# Antibody substitutions against a molybdopterin synthase sulfur carrier subunit

The binder covers a largely hydrophobic patch of strands on the *Bursaphelenchus* molybdopterin synthase sulfur carrier subunit, along with nearby loops, the edge of a helix and the C-terminal tail. All structures and binding outcomes here come from computation, not measurement.

Target sequence: MPVKVLLFGKAAELAGKKETFLEVHGEIRYETLLSNVFDSLPELNTIRENCVIAVDQKYGSTNEWFHIKDNTEIAIIPPLSGG

Starting antibody Fv: VH: EVQLVESGGGLIQPGGSLRLSCAASGLTLDDSIFSWVRQAPGKGLEWVSVIFNNTFALYADSVKGRFTISRDNSKNTLYLQMNSLRAEDTAVYYCARHENGFDSWGQGTLVTVSS VL: DIQMTQSPSSLSASVGDRVTITCQASQDIIYLLNWYQQKPGKAPKLLIYDADTLQTGVPSRFSGSGSGTDFTFTISSLQPEDIATYYCQQNKYFPLTFGQGTRLEIK

Computed backbone of the complex, before any changes:
């Protein structure tokens, strides 16, 4: 099943929606998850370097591993300093 | 003009609970992003929590599992439920809006956790 | 967590002086760095966001610069009302973190 992706701020504006769904499952590193998400949402590429990703409300860090399941929520969080 | 007014602070014993409120005016809460930021007496600023919508929030590790940020859009009010309070939670608690950084702040409400 | 180190921790300067405060991040935050002013008994006030962008209503004597890990905050000509503690804050990674503050006094 596709996994829910929540979009906030500028990410929601660029995508034209506040949520979407992506096919991402299993054990995955933060950097690989970041790449998969942004490759699937090319409209967000202009803010890619500024965004961070949270998984099930846990903010990620470089080299961290995540286990993505059907009920996992991924959040795209742009910088909180832009209007 | 955006205004944020905190209330609910006070003196509480360790292990106790308090709920802080932040009443907003001059905006609706719907799509705005809010944080709680605290400042221990004579110390610097510490981010506590942020809420993005009614179901998605992030927390500092020091409060995760004990504090819950929430909002009620019908009352235009942000909340911080604080459980299992500890002495190190003693601080002035500010609510703040995110547009360009923390661009609007309330006046703060003091929480003192002491025996 | 990203550590933010401000220098100096405190300083005294005369009215009209150029004041410089630095902030160093423990890892690259690109330009996502904000500066706040806090006067005694008051909430912080945003002065500068995204390293160098002046918040609306903030006097032009305040400025910021830098990127990556090294950032600078400048008051071009110190005024009496600028007595405050100044904080930098990185805005790229959670948890959001602040510098320890720089207390600025006149004289």
């Amino acid at each position: 099943m596709p996994v829910k992706v929540l979009l906030f701020g500028k990410a929601a504006e660029l995508a034209g929606k506040k949520e979407t769904f992506l096919e991402v499952h299993g054990e995955i590193r933060y950097e690989t998850l970041l790449s998969n998400v942004f490759d699937s949402l090319p409209e967000l590429n202009t803010i890619r370097e500024n965004c961070v990703i949270a998984v099930d409300q846990k903010y990620g860090s470089t080299n961290e591993w995540f286990h993505i399941k059907d009920n996992t929520e991924i959040a795209i969080i742009p910088p909180l300093s832009g209007g | 003009e955006v205004q944020l007014v905190e209330s609910g602070g006070g003196l509480i014993q360790p292990g106790g609970s308090l709920r802080l409120s932040c009443a907003a005016s001059g905006l609706t809460l719907d799509d705005s992003i809010f944080s709680w930021v605290r400042q221990a007496p004579g110390k610097g600023l510490e981010w506590v929590s942020v809420i993005f919508n009614n179901t998605f929030a992030l927390y500092a590790d020091s409060v995760k599992g004990r504090f819950t940020i929430s909002r009620d859009n019908s009352k235009n009010t942000l909340y911080l439920q604080m459980n299992s309070l500890r002495a190190e939670d003693t601080a002035v608690y500010y609510c703040a809006r995110h547009e360009n950084g923390f661009d609007s702040w309330g006046q703060g409400t003091l929480v003192t956790v002491s025996s | 967590d990203i550590q933010m180190t401000q220098s100096p921790s405190s300083l005294s300067a005369s009215v009209g002086d150029r004041v410089t405060i630095t902030c160093q991040a423990s890892q690259d935050i690109i330009y996502l760095l904000n500066w706040y002013q806090q006067k005694p008994g008051k909430a912080p006030k945003l002065l500068i966001y995204d390293a160098d962008t002046l918040q609306t209503g903030v006097p032009s004597r305040f400025s910021g610069s830098g990127s990556g890990t090294d950032f600078t905050f400048t008051i071009s000509s110190l005024q009496p009302e600028d007595i405050a503690t100044y904080y930098c804050q990185q805005n790229k990674y959670f948890p959001l973190t602040f510098g320890q503050g720089t207390r600025l006094e006149i004289k």

Numbering is sequential along each chain. Binder residues are marked VH or VL. Target L6, F8, V52, A75 and I77 lie in strands, E49 and N50 in a helix, and Q57, Y59 and P79 to G82 in loops. Each mutant is compared with the parent sequence, the best design so far.

## VH I33V and N100D

VH I33 in CDR-H1 packs against target L80, while VH N100 in CDR-H3 grazes target S81 and G82. What follows from I33V with N100D?

The mutant is superior by the score and becomes the parent sequence. VH V33 only brushes L80, and VH D100 only brushes S81. These lighter contacts do not explain the gain, and neither substitution can be credited alone.

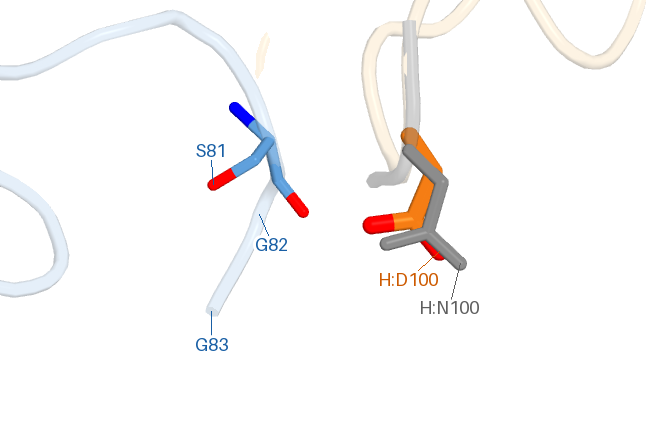
VH N100D near target S81, G82 and G83, with the old side chain gray, the new one orange and target residues blue. Only one of the repeated predictions is pictured each time, with dashes for its possible hydrogen bonds; the text counts only contacts that most of the models share.

## VH S32Y

VH S32 in CDR-H1 has no steady contact with the target. How does tyrosine fare here?

It is predicted to be damaging. The ring finds no partner either, although VH D100 gains a hydrogen bond to the target G82 backbone. The contacts leave the decline unexplained.

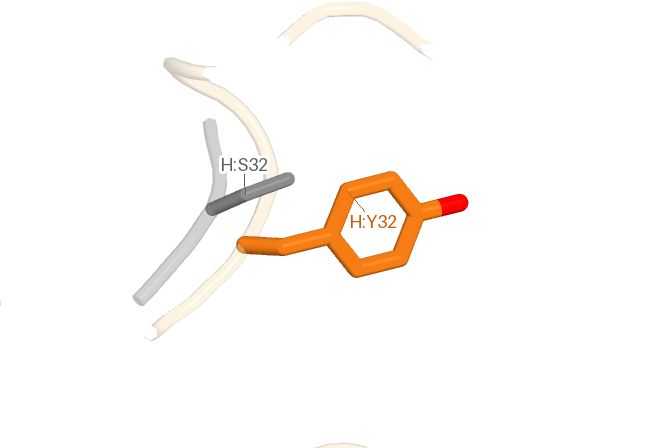
VH S32Y, with no target residue close enough to draw.

## VL I30T and F94Y

VL I30 in CDR-L1 rests on target E49. VL F94 in CDR-L3 packs against target V52, Y59, I77 and L80, and its backbone bonds to target S61. What happens when I30T and F94Y each add a hydroxyl?

The pair is predicted to be tolerated, but the parent sequence stays. VL T30 keeps E49 and hydrogen-bonds to target N50, while VL Y94 keeps everything except L80. VH F52 also loses L80, VH V33 packs against it, and CDR-H3 adds backbone bonds to the tail. Gains and losses may balance.

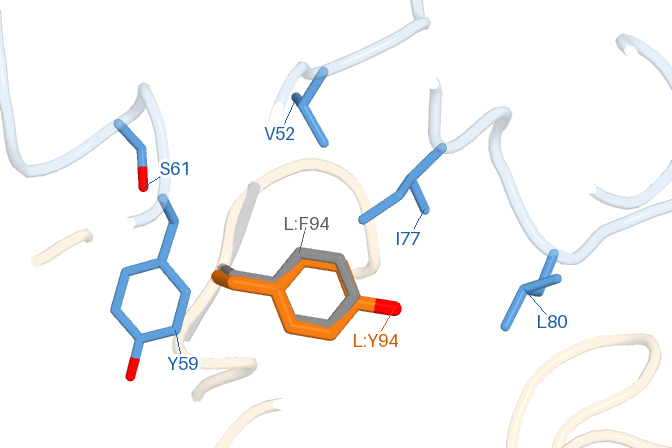
VL F94Y among target V52, Y59, S61, I77 and L80.

## VH Y59F and VL Y93G

VH Y59 in CDR-H2 bonds through its backbone to target Y59, and VL Y93 in CDR-L3 lies against target V52 and S61. What do VH Y59F and VL Y93G do together?

By the score, this mutant is inferior. VH F59 keeps the bond, but VL G93 scarcely reaches V52, and VL F94 loses that valine too. Lost packing and a more flexible CDR-L3 are plausible causes, though neither substitution is tested alone.

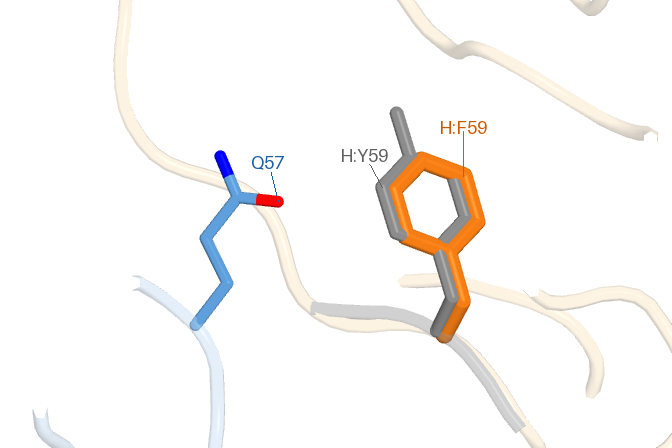
VH Y59F beside target Q57.

## VL F94V

VL F94 spans target V52, Y59, I77 and L80. What is the effect of a smaller hydrophobic residue, valine?

The substitution is predicted to be severely damaging, and no reliable pose emerges. A short, branched side chain probably cannot cover the surface that the ring does.

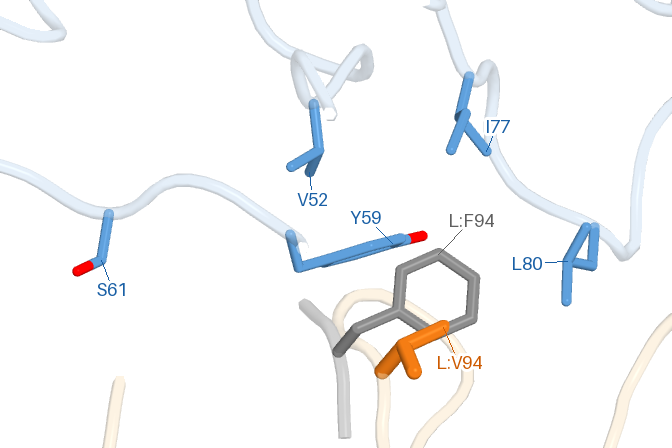
VL F94V with target V52, Y59, S61, I77 and L80.

## VL F94L

Leucine is longer than valine. How does it do in place of VL F94, against target V52, Y59, I77 and L80?

The mutant is far inferior by the score. VL L94 packs only against target Y59, and the backbone bond from VH Y59 to that residue disappears. Hydrophobicity alone seems insufficient without the ring's breadth.

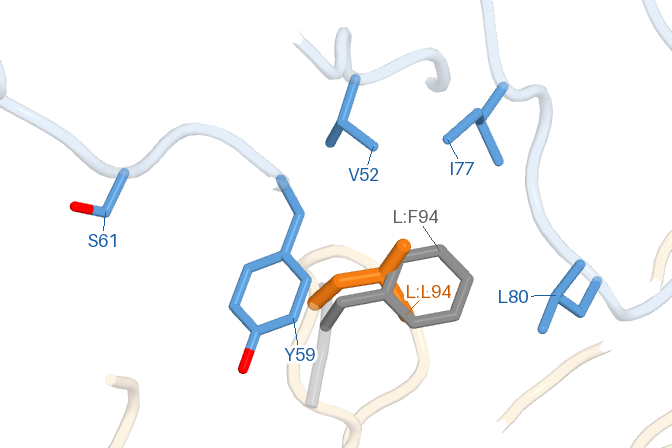
VL F94L with target V52, Y59, S61, I77 and L80.

## VH F56I

VH F56 in CDR-H2 lies across the strands, on target L6, F8, A75 and I77. What comes of isoleucine here?

Heavy damage is predicted, and the binder cannot be placed with confidence. A flat ring likely suits this hydrophobic sheet better than a smaller, branched chain.

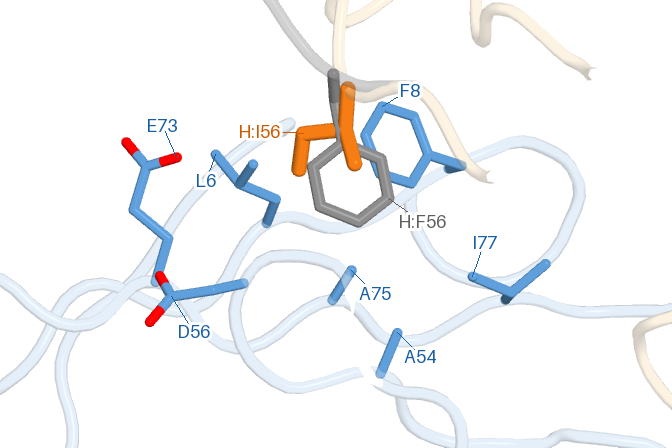
VH F56I laid onto the parent's pose, near target L6, F8, A75 and I77.

## VL N91S

VL N91 in CDR-L3 lightly touches target P79 and L80. How does the shorter serine compare?

It is inferior by the score. VL S91 makes the same faint contacts, and VH D100 gains a bond to the target G82 backbone. Nothing in these contacts accounts for the drop.

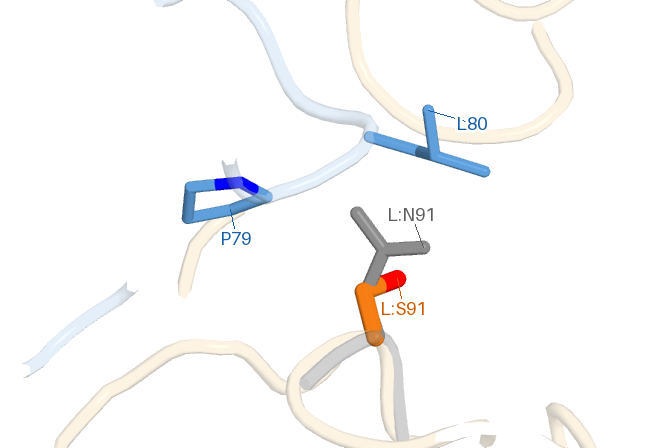
VL N91S beside target P79 and L80.

## VL F94L and P95T

VL F94 covers target V52, Y59, I77 and L80, and neighbouring VL P95 also meets target Y59. What results from pairing F94L with P95T?

The combination is predicted to be highly damaging and yields no dependable pose. F94L is already costly alone, so the share due to threonine is unclear.

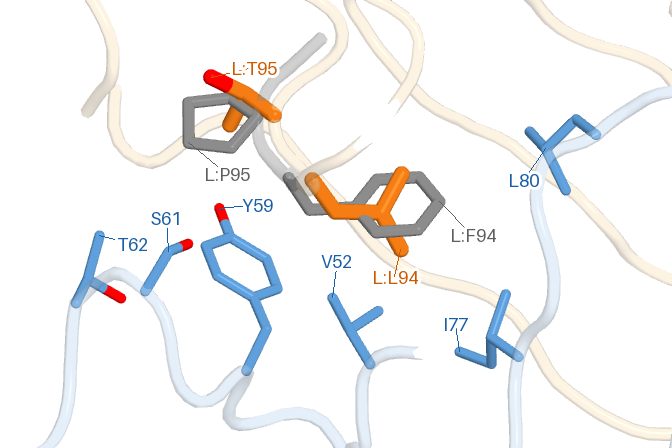
VL F94L and P95T laid onto the parent's pose, near target V52, Y59, I77 and L80.

## VH F52S and E99D

VH F52 in CDR-H2 packs against target F8, I77 and L80. VH E99 in CDR-H3 bonds to target G82, backbone to backbone. How do F52S and E99D fare?

The score puts this mutant far below the parent sequence, and its placement is uncertain. Aspartate could in principle keep a backbone bond, so swapping the ring for a small polar group is the likelier cause, although it is not isolated.

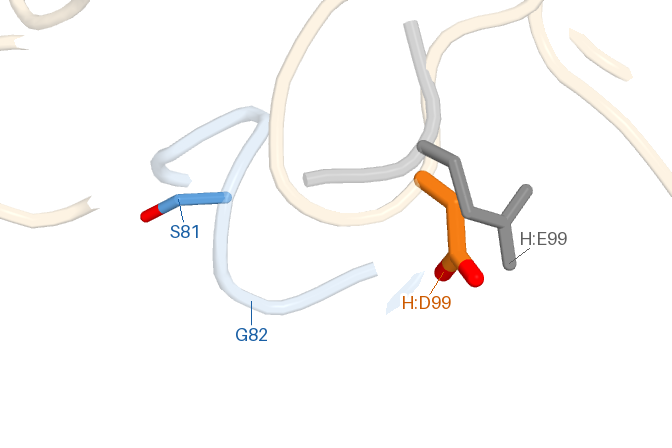
VH E99D near target S81 and G82.

## VH A57E and E99L

VH A57 in CDR-H2 grazes target Q57, and VH E99 holds the backbone of target G82. What if A57E adds a negative charge while E99L removes one?

Together they are predicted to be very damaging, with no convincing pose. Glutamate might crowd the Q57 loop, or leucine might unsettle CDR-H3; the two effects cannot be separated.

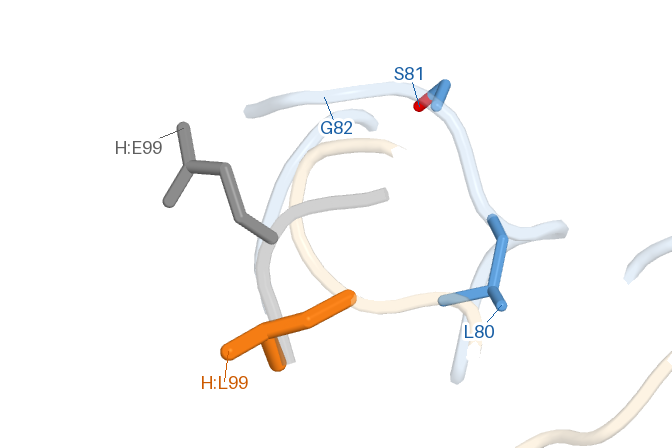
VH E99L near target L80, S81 and G82.

## VH F52I

VH F52 bridges target F8, I77 and L80. What does isoleucine do in that space?

The result is greatly inferior by the score. VH I52 retains F8 and L80 but loses I77. As with serine, the likely problem is a side chain too small to join strands and tail.

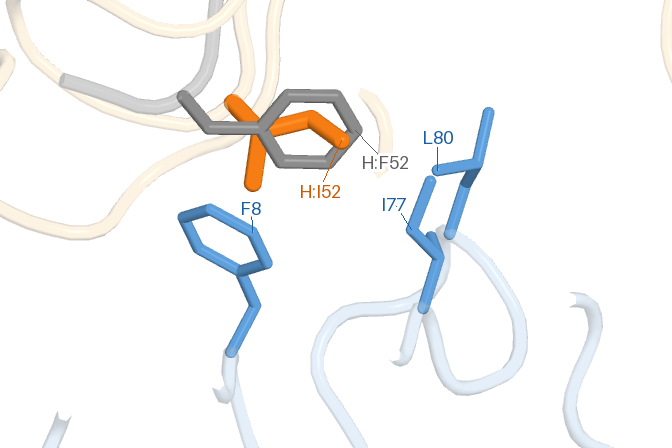
VH F52I among target F8, I77 and L80.

## VL Y93A and F94M

VL Y93 contacts target V52 and S61, while VL F94 covers target V52, Y59, I77 and L80. What is the outcome of Y93A with F94M?

Severe damage is predicted, and the model settles on no trustworthy pose. Flexible methionine may be a poor substitute for a ring, but alanine removes a second ring at the same time.

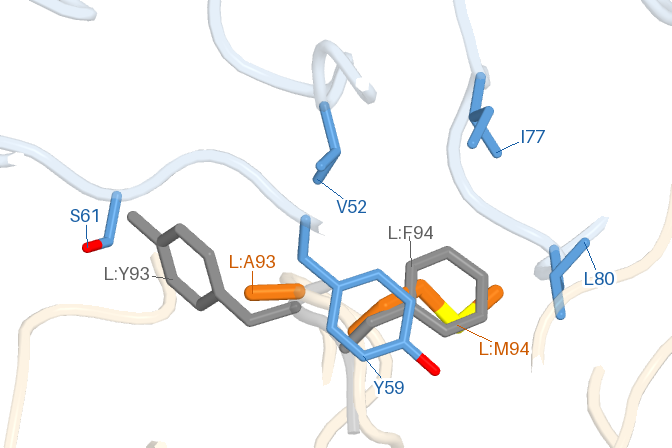
VL Y93A and F94M with target V52, Y59, S61, I77 and L80.

## VH F102M

VH F102 in CDR-H3 makes no lasting contact with the target. What does methionine change?

This substitution is predicted to be advantageous, and it joins VH I33V and N100D in the parent sequence. VH M102 has no steady target contact either. Any benefit is presumably indirect, perhaps through the packing that supports CDR-H3.

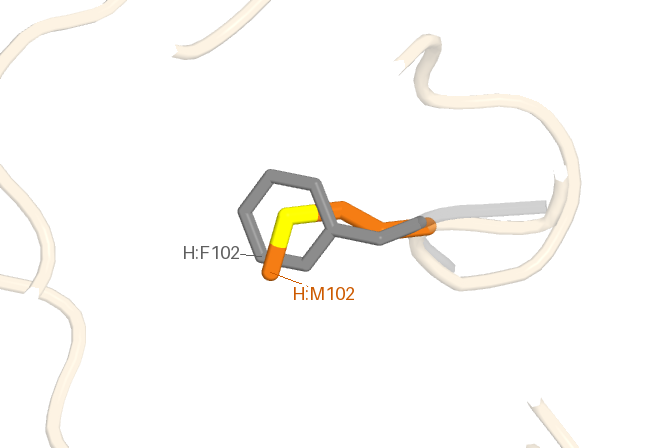
VH F102M, with no target residue near enough to show.

## VH Y59W

VH Y59 meets target Y59 through a backbone hydrogen bond. How does the larger tryptophan fare?

It comes out about level by the score and is not carried forward. The bond persists, probably because it needs no particular side chain. VH L58 loses target Y59, while VH V50 gains target L80, VH T55 bonds to target Q57, and VH D61 forms a salt bridge with target K58.

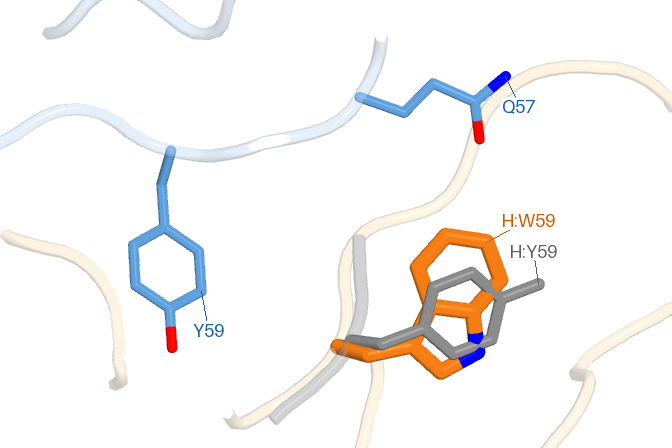
VH Y59W beside target Q57 and Y59.

## VL F94V with VH M102 in place

In the current parent sequence, VL F94 still packs against target V52, Y59, I77 and L80. What does valine do in this background?

Again the mutant is far inferior by the score. VL V94 reaches only target Y59, which loses its contacts with VH Y59 and VL P95. New packing of VH F56 on I77 and VL L96 on L80 apparently cannot replace the ring.

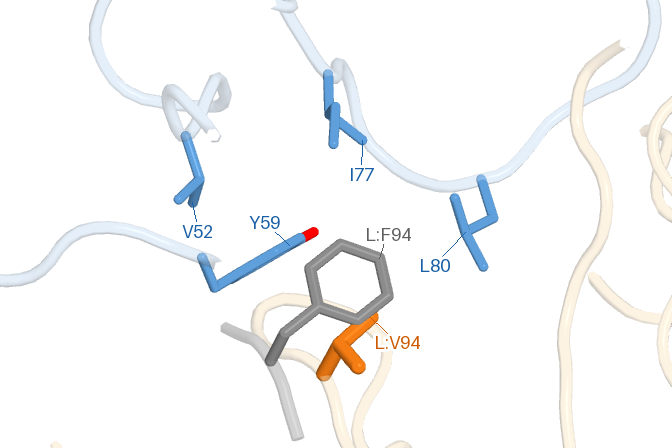
VL F94V with target V52, Y59, I77 and L80.

## VL N91L

VL N91 only skims target P79 and L80. What happens with hydrophobic leucine?

Leucine is predicted to be tolerated, and the parent sequence is unchanged. VL L91 packs against target L80 and S81, VL L32 reaches S81, and VH D100 and G101 add hydrogen bonds to the tail. There seems to be room here, but the extra contacts bring no clear gain.

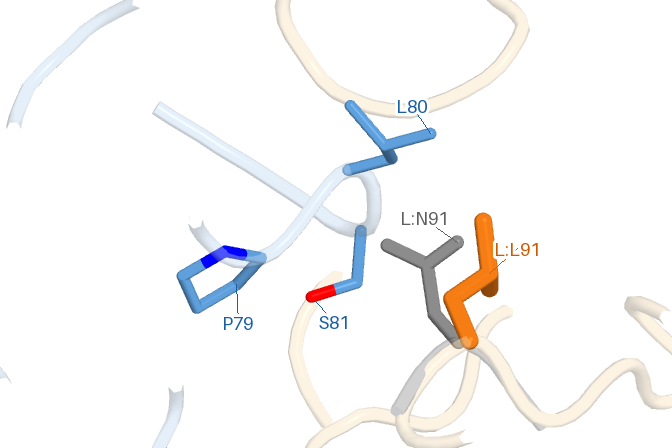
VL N91L beside target P79, L80 and S81.

## VL P95I

VL P95 in CDR-L3 rests against target Y59. How does isoleucine compare?

It is predicted to be strongly damaging, leaving no credible pose. Proline restricts the backbone and may hold the loop so that VL F94 faces the target.

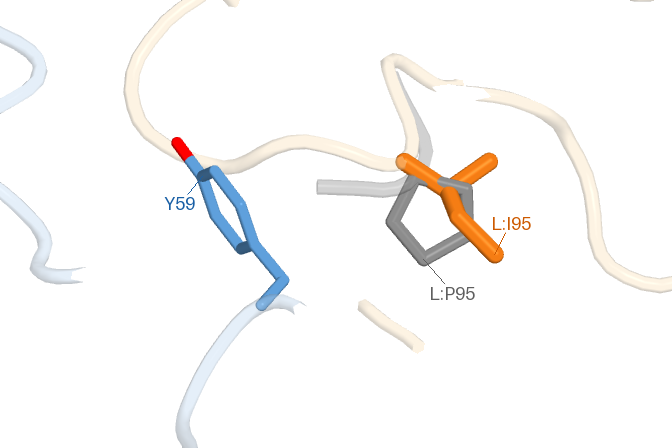
VL P95I beside target Y59.

## The resulting design

The best design carries VH I33V, N100D and F102M. It is far superior to the start by the score, and its predicted interface is moderately confident.

Final sequence: VH: EVQLVESGGGLIQPGGSLRLSCAASGLTLDDSVFSWVRQAPGKGLEWVSVIFNNTFALYADSVKGRFTISRDNSKNTLYLQMNSLRAEDTAVYYCARHEDGMDSWGQGTLVTVSS VL: DIQMTQSPSSLSASVGDRVTITCQASQDIIYLLNWYQQKPGKAPKLLIYDADTLQTGVPSRFSGSGSGTDFTFTISSLQPEDIATYYCQQNKYFPLTFGQGTRLEIK

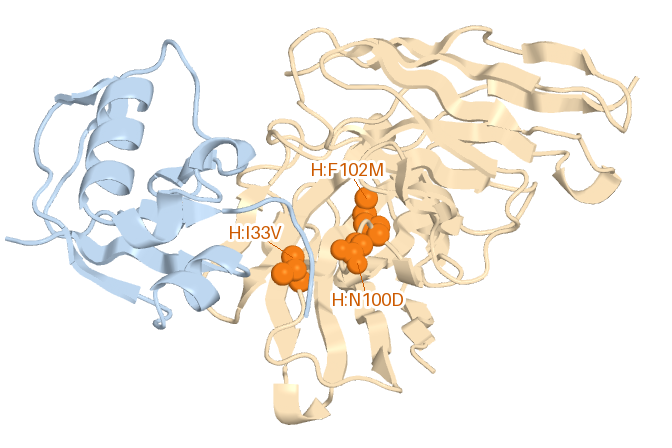
The whole final complex, with the target pale blue, the binder pale orange and side chains that differ from the start as orange spheres.

## What this target wants

The predictions favor aromatic rings on the hydrophobic patch: VH F52 on target F8, I77 and L80, VH F56 on target L6, F8 and A75, and VL F94 on target V52, Y59, I77 and L80. Tyrosine is tolerated at VL 94, at least alongside VL I30T. They also favor keeping VL P95 against target Y59 and, less certainly, VL Y93 on target V52.

Polar contacts surround this core. VH D31 pairs with target K18, VL Y31 bonds to target N50, and VL K92 bonds to the target E49 backbone. The backbones of VH H98 and E99 hold target G82. VH 59 bonds through its backbone and accepts tryptophan, while VL 91 accepts leucine.

The predictions argue against aliphatic or small polar replacements for the central rings, against losing the proline, and against VH S32Y and VL N91S. Both mutants that alter VH E99 fare poorly, though each has a second substitution. The predicted gains come from positions with little or no target contact in the final design, so the favored approach is to preserve the aromatic core and vary the residues around it.